The target was a jacalin-type lectin domain-containing protein from a vascular plant (Tracheophyta).

Target sequence: MELIGKREGDPAIAAFLGNLGASDGGIPLPSRRAFPALKSRPACEYHNYEGLGVSLCFEESALEAVHVYNGTHGYSQFMGDLPHGLRIGMTGREIVELLGEPDGKAGGGRGGGPISIAYKERGLHINFLGSSWENSDSAIDSVTIHAPQPQTMAIEDH

Starting minibinder sequence: MSELKKEYLSVNQKVKDDDGNEVLVPVPGVVFRDGDVYVFRAPDPNDPSELIETEVTVKDGSIYDDNGDVLWER

This is the structural model for those sequences.
Amino acid sequence: MELIGKREGDPAIAAFLGNLGASDGGIPLPSRRAFPALKSRPACEYHNYEGLGVSLCFEESALEAVHVYNGTHGYSQFMGDLPHGLRIGMTGREIVELLGEPDGKAGGGRGGGPISIAYKERGLHINFLGSSWENSDSAIDSVTIHAPQPQTMAIEDH
Amino acid sequence: MSELKKEYLSVNQKVKDDDGNEVLVPVPGVVFRDGDVYVFRAPDPNDPSELIETEVTVKDGSIYDDNGDVLWER
Repeated sequence: MELIGKREGDPAIAAFLGNLGASDGGIPLPSRRAFPALKSRPACEYHNYEGLGVSLCFEESALEAVHVYNGTHGYSQFMGDLPHGLRIGMTGREIVELLGEPDGKAGGGRGGGPISIAYKERGLHINFLGSSWENSDSAIDSVTIHAPQPQTMAIEDH
Repeated sequence: MSELKKEYLSVNQKVKDDDGNEVLVPVPGVVFRDGDVYVFRAPDPNDPSELIETEVTVKDGSIYDDNGDVLWER
């Protein structure tokens, strides 16, 4: 079910959370963090379900991103379904076999730190635990699901 | 919706672990085009009640911090 763009309180979001909580004894209350608009940047609010491994980011009451964690960042491991057949337990090798070559990357090289890849037209940004591009068996740290974007840099389009 | 003004990415940020050592963690966030500048916004991993808001440079499909280090590349 596509959740991005749904408004806060939408039954589809409630159903998603309910499915996650069904195996965990119910849906815990989220911690909420609201941030006001600043200049041209819109207000946003994070609903953090640490025990479900998920954080929902609403931008002016519309879901703009879903962040899922693999037992990282103080979250439990996300146990729900991910789009395109992606699973939280996959390695980098398995992801590339499933989804093909990514169209963006970060980390590892000059700046160091954990690596990440993106599938922008699929609306996925995947962070890994490892910092080496030579290690295709690195596990997922987290996944961000967002609206599909063009493979070109969207913020340069006018 | 060709007027999209933002790019989703994670930026590695320094956080202190339980022993006080600095480690890098990926922080999911958004780069906005805000007039003539580009700003990365994400919750501060060291203080979740605060945001990180950092001016960045966008050039040729890549994003750089204010020291010229690569934050994202195509």

Binding was never measured, and every structure and effect described here came from computational prediction.

The first variant carried tyrosine in place of the binder's Ser2 and methionine in place of Val39. Its predicted affinity was severely compromised. Position 2, in a loop, had no steady contact with the target as either residue. Val39, in the third strand, had rested against the target's Arg41, and methionine lost that contact. The binder also shifted, bringing its Lys6 near the like charge of that arginine. The longer side chain may have fitted poorly, but the paired mutations could not be judged separately, and the starting sequence remained the working design.

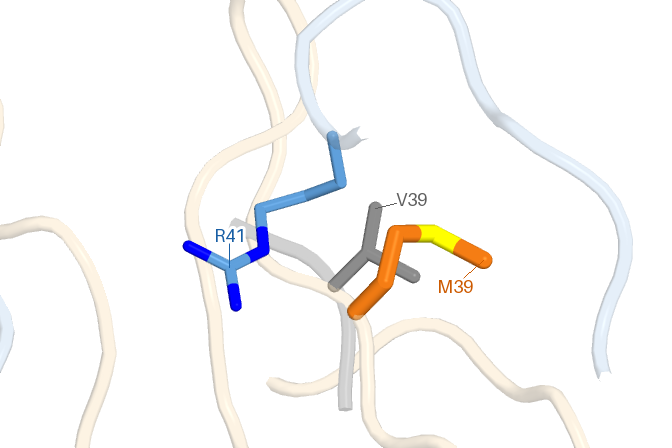
Methionine in place of Val39 with the target's Arg41, the old side chain in gray, the new one in orange and the target in blue. The close-ups each come from a single predicted structure, whose polar contacts are dashed; the description keeps to bonds found in a majority of the models.

The next variant had methionine in place of the binder's Leu71, in the seventh strand. The computed outcome was a loss of binding. Both side chains only grazed the target's Ala106, so the local contacts offered no explanation. Elsewhere, the target's Arg41 lost its salt bridge with the binder's Asp34 and its packing against Val39, and lay close to the binder's own Arg41. Those less favorable electrostatics may have contributed, and leucine was retained.

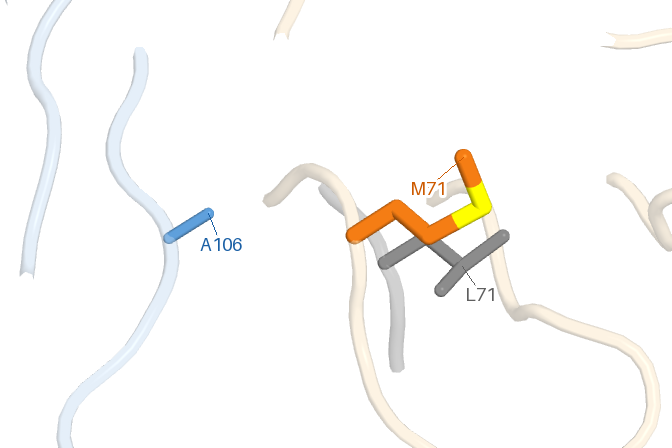
Methionine in place of Leu71, with the target's Ala106.

With methionine in place of Arg74, the binder's C-terminal residue, modelled affinity for the target was reduced. Arginine had formed a hydrogen bond to the backbone of the target's Gln151, whereas methionine, which has no side-chain donor, found no lasting partner. The binder's Glu7 also lost a hydrogen bond to the backbone of the target's Ala154. The arginine perhaps helped secure this stretch of the target, and it stayed.

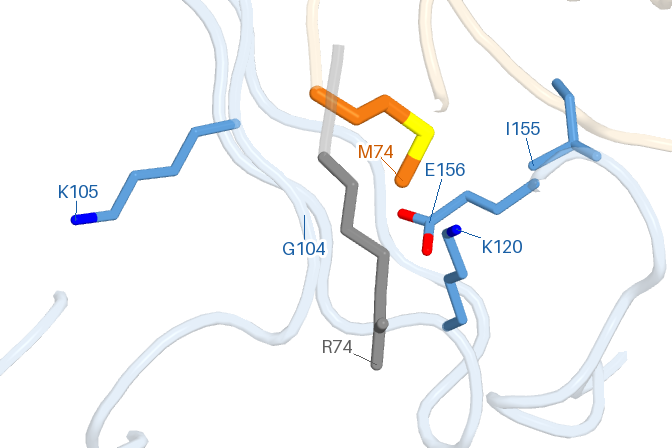
Methionine in place of Arg74, with the old binder laid onto the new pose and the target's Gly104, Lys105, Lys120, Ile155 and Glu156 drawn.

Threonine in place of the binder's Ser10 was combined with leucine in place of Val70. Predicted binding strength seemed far lower than for the working design. Ser10, in the first strand, had lain against the target's His125, hydrogen-bonding to it through the backbone and also bonding to Asn127. Val70, in a loop, had only brushed the target's Arg110. Threonine keeps the hydroxyl but adds a methyl group that might have crowded the site. The variant could not be placed reliably on the target, however, so neither that idea nor the role of leucine could be checked.

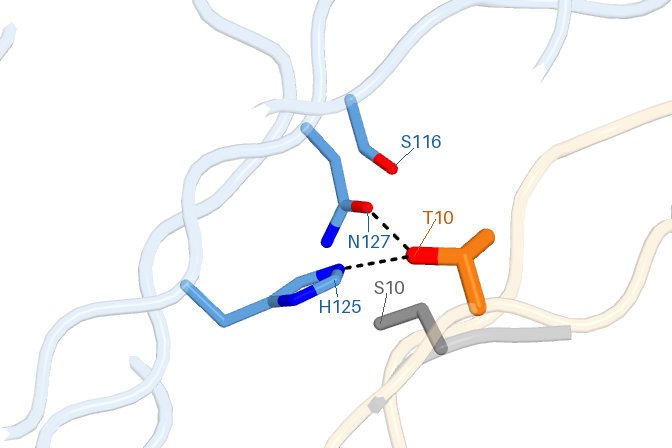
Threonine in place of Ser10, with the target's Ser116, His125 and Asn127.

Tyrosine in place of the binder's Val39, together with leucine in place of Ser49, was expected to weaken binding. The loop serine had scarcely reached the target's Arg33 and Phe35, and leucine now packed against Arg33. Tyrosine, like methionine before it, gave up valine's contact with the target's Arg41, which also lost its salt bridge to the binder's Asp34. The two trials hinted that a compact residue suited position 39, although neither changed it alone. Both mutations were dropped.

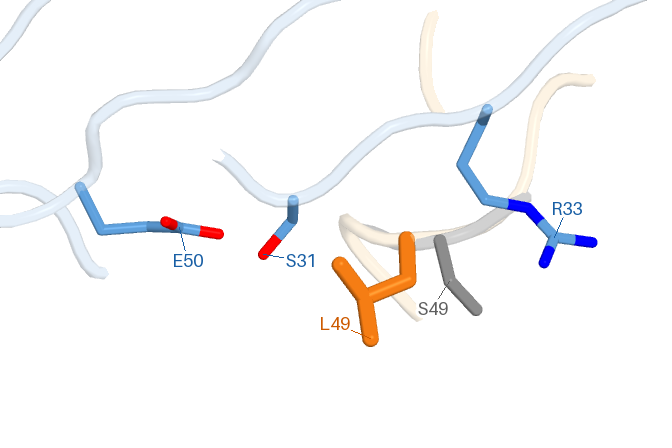
Leucine in place of Ser49, with the old binder laid onto the new pose and the target's Ser31, Arg33 and Glu50 drawn.

For arginine in place of the binder's Glu73, in the seventh strand, predicted affinity was compromised. The backbone-to-backbone hydrogen bond with the target's Lys105 survived, as such bonds need no particular side chain, but the packing against that lysine disappeared. A positive residue is plausibly a poorer neighbor for lysine than a negative one. Contacts with the target's Arg41 were lost too, so the cause may not have been purely local. Glutamate remained.

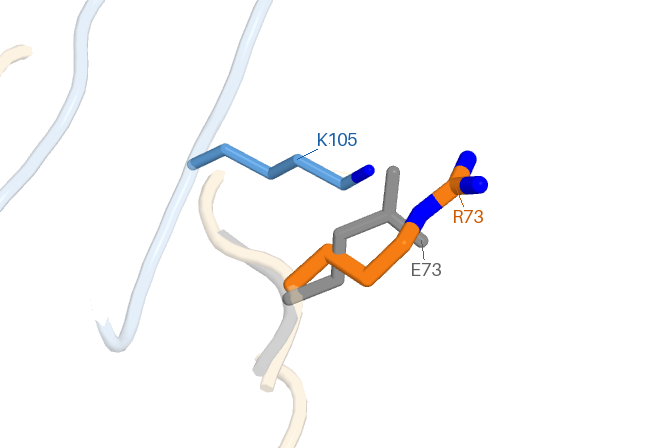
Arginine in place of Glu73, with the target's Lys105.

The modelled outcome of isoleucine in place of the binder's Leu9 was a gain in binding. Either residue made only glancing contact with the target's His125, and the differences lay elsewhere. The binder's Tyr8 gained a backbone hydrogen bond to the target's Lys120, and the binder's Arg41 gained a salt bridge to Glu64, while other hydrogen bonds, including that from Tyr8 to Glu64, were lost. Beta-branched residues favor extended backbones, so isoleucine may have helped set the first strand against the target. This variant became the working design.

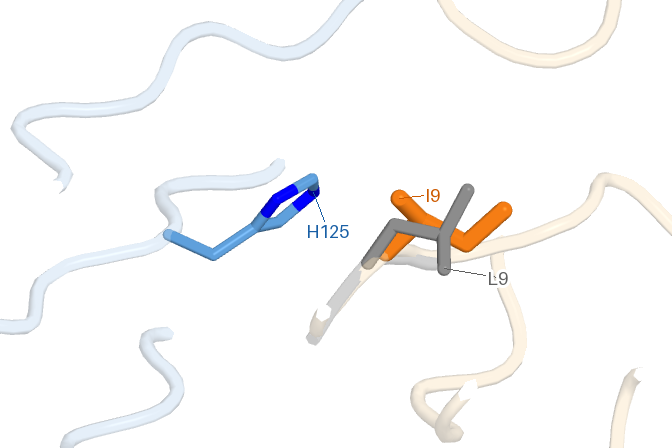
Isoleucine in place of Leu9, with the target's His125.

After aspartate was put in place of the binder's Tyr8, computed affinity was sharply reduced. The tyrosine had packed against the target's Glu64, His146 and Gln149. Aspartate still touched His146 and hydrogen-bonded to Gln149, but it set a negative charge beside Glu64 and lost the backbone bond to Lys120. The salt bridge between the binder's Arg41 and Glu64 also vanished. Repulsion and the loss of the ring were the likely causes, and the mutation was discarded.

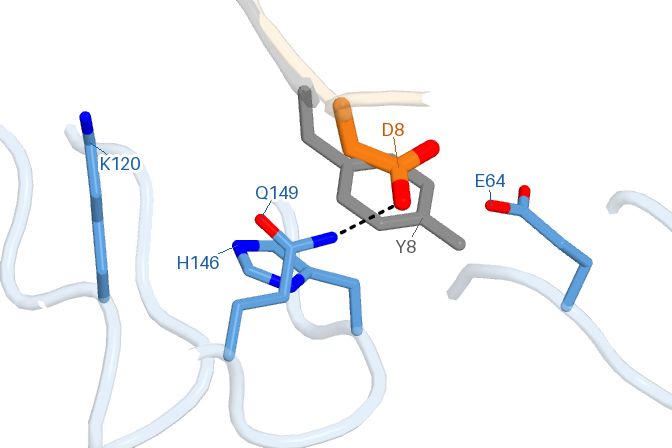
Aspartate in place of Tyr8, with the target's Glu64, Lys120, His146 and Gln149.

Another variant paired proline in place of the binder's Asp34 with isoleucine in place of Val37. Its binding was predicted to be much weaker than that of the working design. Asp34, in the second strand, had hydrogen-bonded to the target's Ser40, while Val37, in the third, had no stable target contact. Proline removes both the carboxylate and the backbone amide hydrogen, and can distort a strand. That made it the likelier culprit, though it was not tested alone and no dependable binding arrangement emerged.

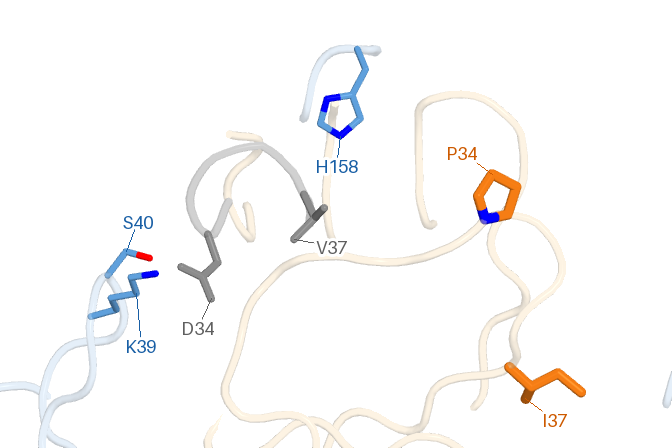
Proline in place of Asp34 and isoleucine in place of Val37, with the variant laid onto the earlier design's pose and the target's Lys39, Ser40 and His158 drawn.

Arginine in place of the binder's Ser10, along with leucine in place of Glu53, was also expected to weaken binding greatly. Ser10 had fitted against the target's His125 and bonded to Asn127, and Glu53, in the fourth strand, had formed a salt bridge with the target's Arg41. Arginine is far bulkier than serine, and leucine cannot pair with a charge, so either could have done harm. The model again settled on no convincing placement, and the working design stood.

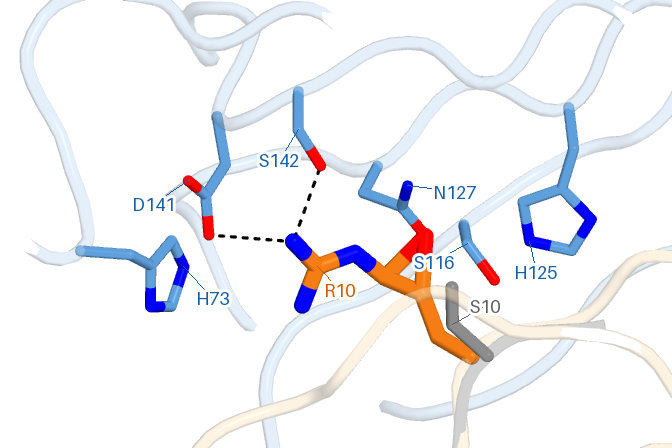
Arginine in place of Ser10, with the target's His73, Ser116, His125, Asn127, Asp141 and Ser142.

With isoleucine in place of the binder's Arg41 and arginine in place of Glu73, predicted affinity was essentially unaltered. Isoleucine, in the third strand, kept the packing against the target's Arg41 but gave up the salt bridges to Glu59 and Glu64. Arg73 again preserved only the backbone bond to the target's Lys105. Removing a positive charge from beside the target's arginine may have offset these losses, as may new packing by the binder's Phe32 and Ile63. The salt bridges thus appeared dispensable in this combination, which was not carried forward.

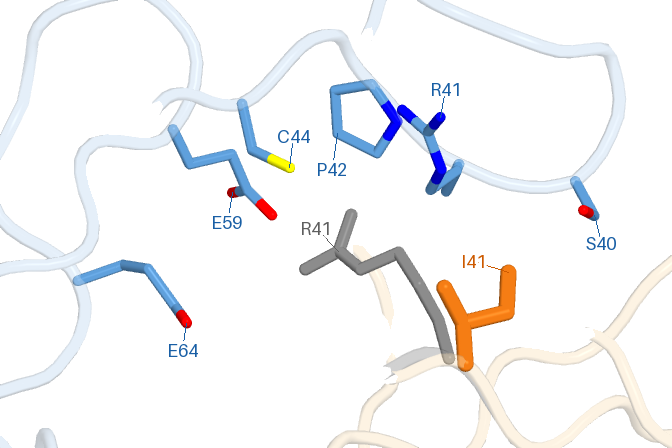
Isoleucine in place of the binder's Arg41, with the target's Ser40, Arg41, Pro42, Cys44, Glu59 and Glu64.

The computed outcome of tyrosine in place of the binder's Pro43 was no real change in binding. Proline, in the third strand, had packed against the target's Tyr46. Tyrosine kept that contact, reached Arg33 and Phe35, and added a backbone hydrogen bond to Tyr46. The contacts did not explain why this broader footprint brought no advantage, and proline was kept.

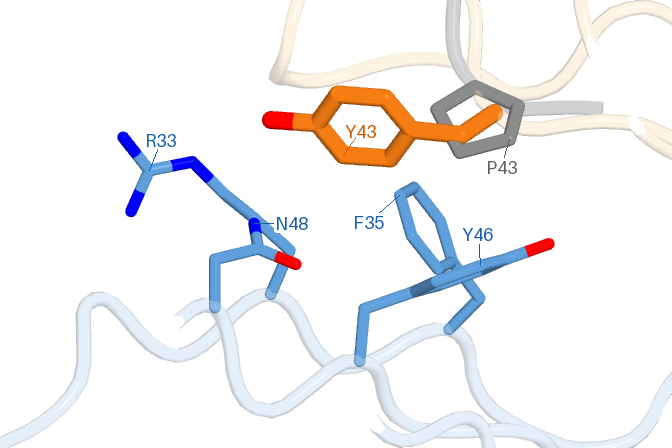
Tyrosine in place of Pro43, with the target's Arg33, Phe35, Tyr46 and Asn48.

Tryptophan in place of the binder's Asn12, in the first strand, reduced the modelled affinity. Asparagine had lain against the target's Gly113 and hydrogen-bonded to the backbone of Pro114. The indole spread across Gly107, Gly111, Gly113 and Pro114, but that bond was lost. The binder shifted as well, breaking the backbone bond between its Tyr8 and the target's Lys120. This glycine-rich loop seemed better served by a small polar partner for its backbone than by a large ring, and asparagine stayed.

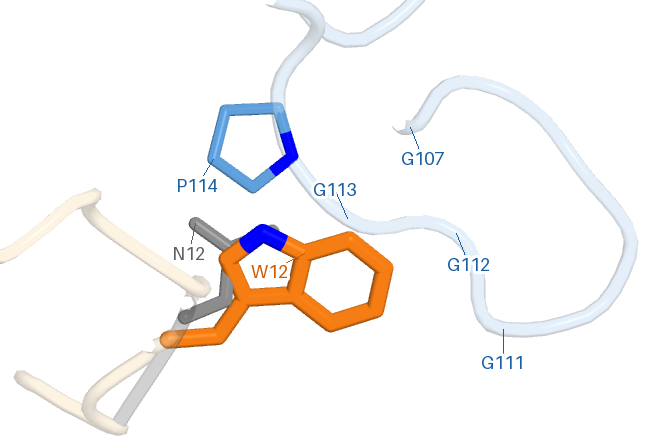
Tryptophan in place of Asn12, with the target's Gly107, Gly111, Gly112, Gly113 and Pro114.

Histidine in place of the binder's Tyr8 came with methionine in place of Leu51. Predicted binding strength seemed higher than for the working design. Histidine no longer packed against the target's Gln149, but it kept the contacts with Glu64 and His146 and the backbone bond to Lys120, and added a hydrogen bond to Glu64. Unlike aspartate, it offered both a ring and a donor for that carboxylate. Methionine, in the fourth strand, stayed against the target's Phe35 while losing touch with Arg41. The gain could not be assigned to either mutation alone, and both entered the working design.

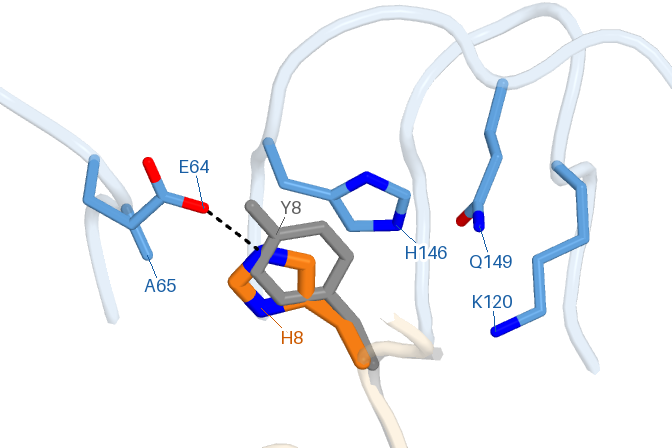
Histidine in place of Tyr8, with the target's Glu64, Ala65, Lys120, His146 and Gln149.

Tyrosine in place of the binder's Asn12, combined with arginine in place of Glu53, was expected to weaken binding severely. Tyrosine packed against the target's Pro114 but lost the bond to its backbone and the contact with Gly113. The binder's Leu24 and Pro26 also lost contact with that loop. Glu53 had only skimmed the target's Leu38 in this working design, and arginine found no steady partner. The result echoed that for tryptophan at position 12, though the charge reversal may have added to it, and neither mutation was kept.

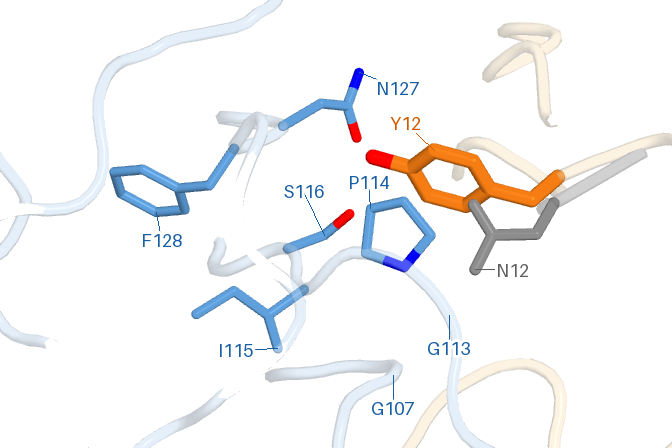
Tyrosine in place of Asn12, with the target's Gly107, Gly113, Pro114, Ile115, Ser116, Asn127 and Phe128.

For threonine in place of the binder's Phe32 and phenylalanine in place of Trp72, predicted affinity was improved. Threonine, in the second strand, gave up the packing against the target's Arg41. In the seventh strand, phenylalanine retained tryptophan's contacts with the target's Gly104, Ala118, Lys120 and His125, but not those with Lys105 and Ala106. The binder's Arg41 gained a hydrogen bond to the target's Ser40. The smaller side chains may have let the surfaces settle together more easily, but the contacts gave no clear reason and neither mutation was isolated. Both were carried forward.

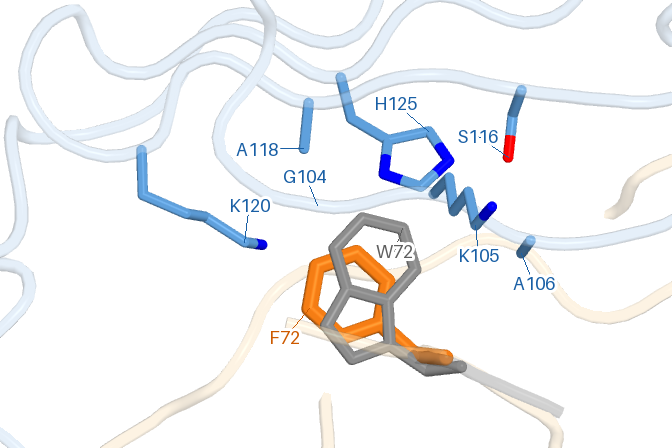
Phenylalanine in place of Trp72, with the target's Gly104, Lys105, Ala106, Ser116, Ala118, Lys120 and His125.

That variant, carrying His8, Ile9, Thr32, Met51 and Phe72, was the best overall. It was predicted to bind far better than the starting design, through a confidently modelled interface.

Final sequence: MSELKKEHISVNQKVKDDDGNEVLVPVPGVVTRDGDVYVFRAPDPNDPSEMIETEVTVKDGSIYDDNGDVLFER

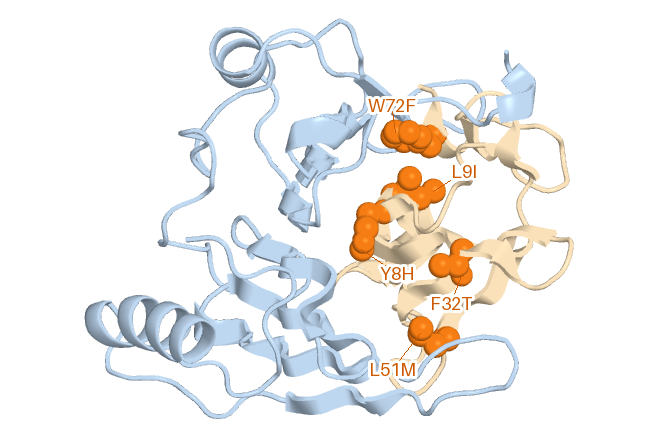
The final complex, with the target in pale blue, the binder in pale orange and the side chains that differ from the start as orange spheres.

The predictions favored a binder whose first strand closely matched the target's polar groups. Lys6 paired with the target's Glu59 and Glu64, and Glu7 with Lys120. Position 8 suited a ring able to donate a hydrogen bond to Glu64, and position 9 preferred isoleucine to leucine. Small polar residues were retained at positions 10 and 12, serine facing the target's Asn127 and asparagine bonding to the backbone of Pro114. Nonpolar residues supplied much of the remaining contact, with the binder's Leu24, Val25, Pro26 and Pro28 along the target's Gly113, His73, Pro114 and His67, Pro43 and Met51 against Phe35, and Phe72 against Ala118 and His125. Beside that ring, the binder's Glu73 joined the target's Lys105 backbone to backbone.

The predictions disfavored an acid at position 8, a bulky aromatic at 12 and, as single mutations, methionine at 71 or 74 and arginine at 73. With less certainty, since the mutations came in pairs, they also argued against enlarging Ser10 or Val39, placing proline at 34 and removing the acid at 53. Wider contact alone brought no predicted benefit, and the favored design relied on moderately sized side chains that preserved hydrogen bonds to the target.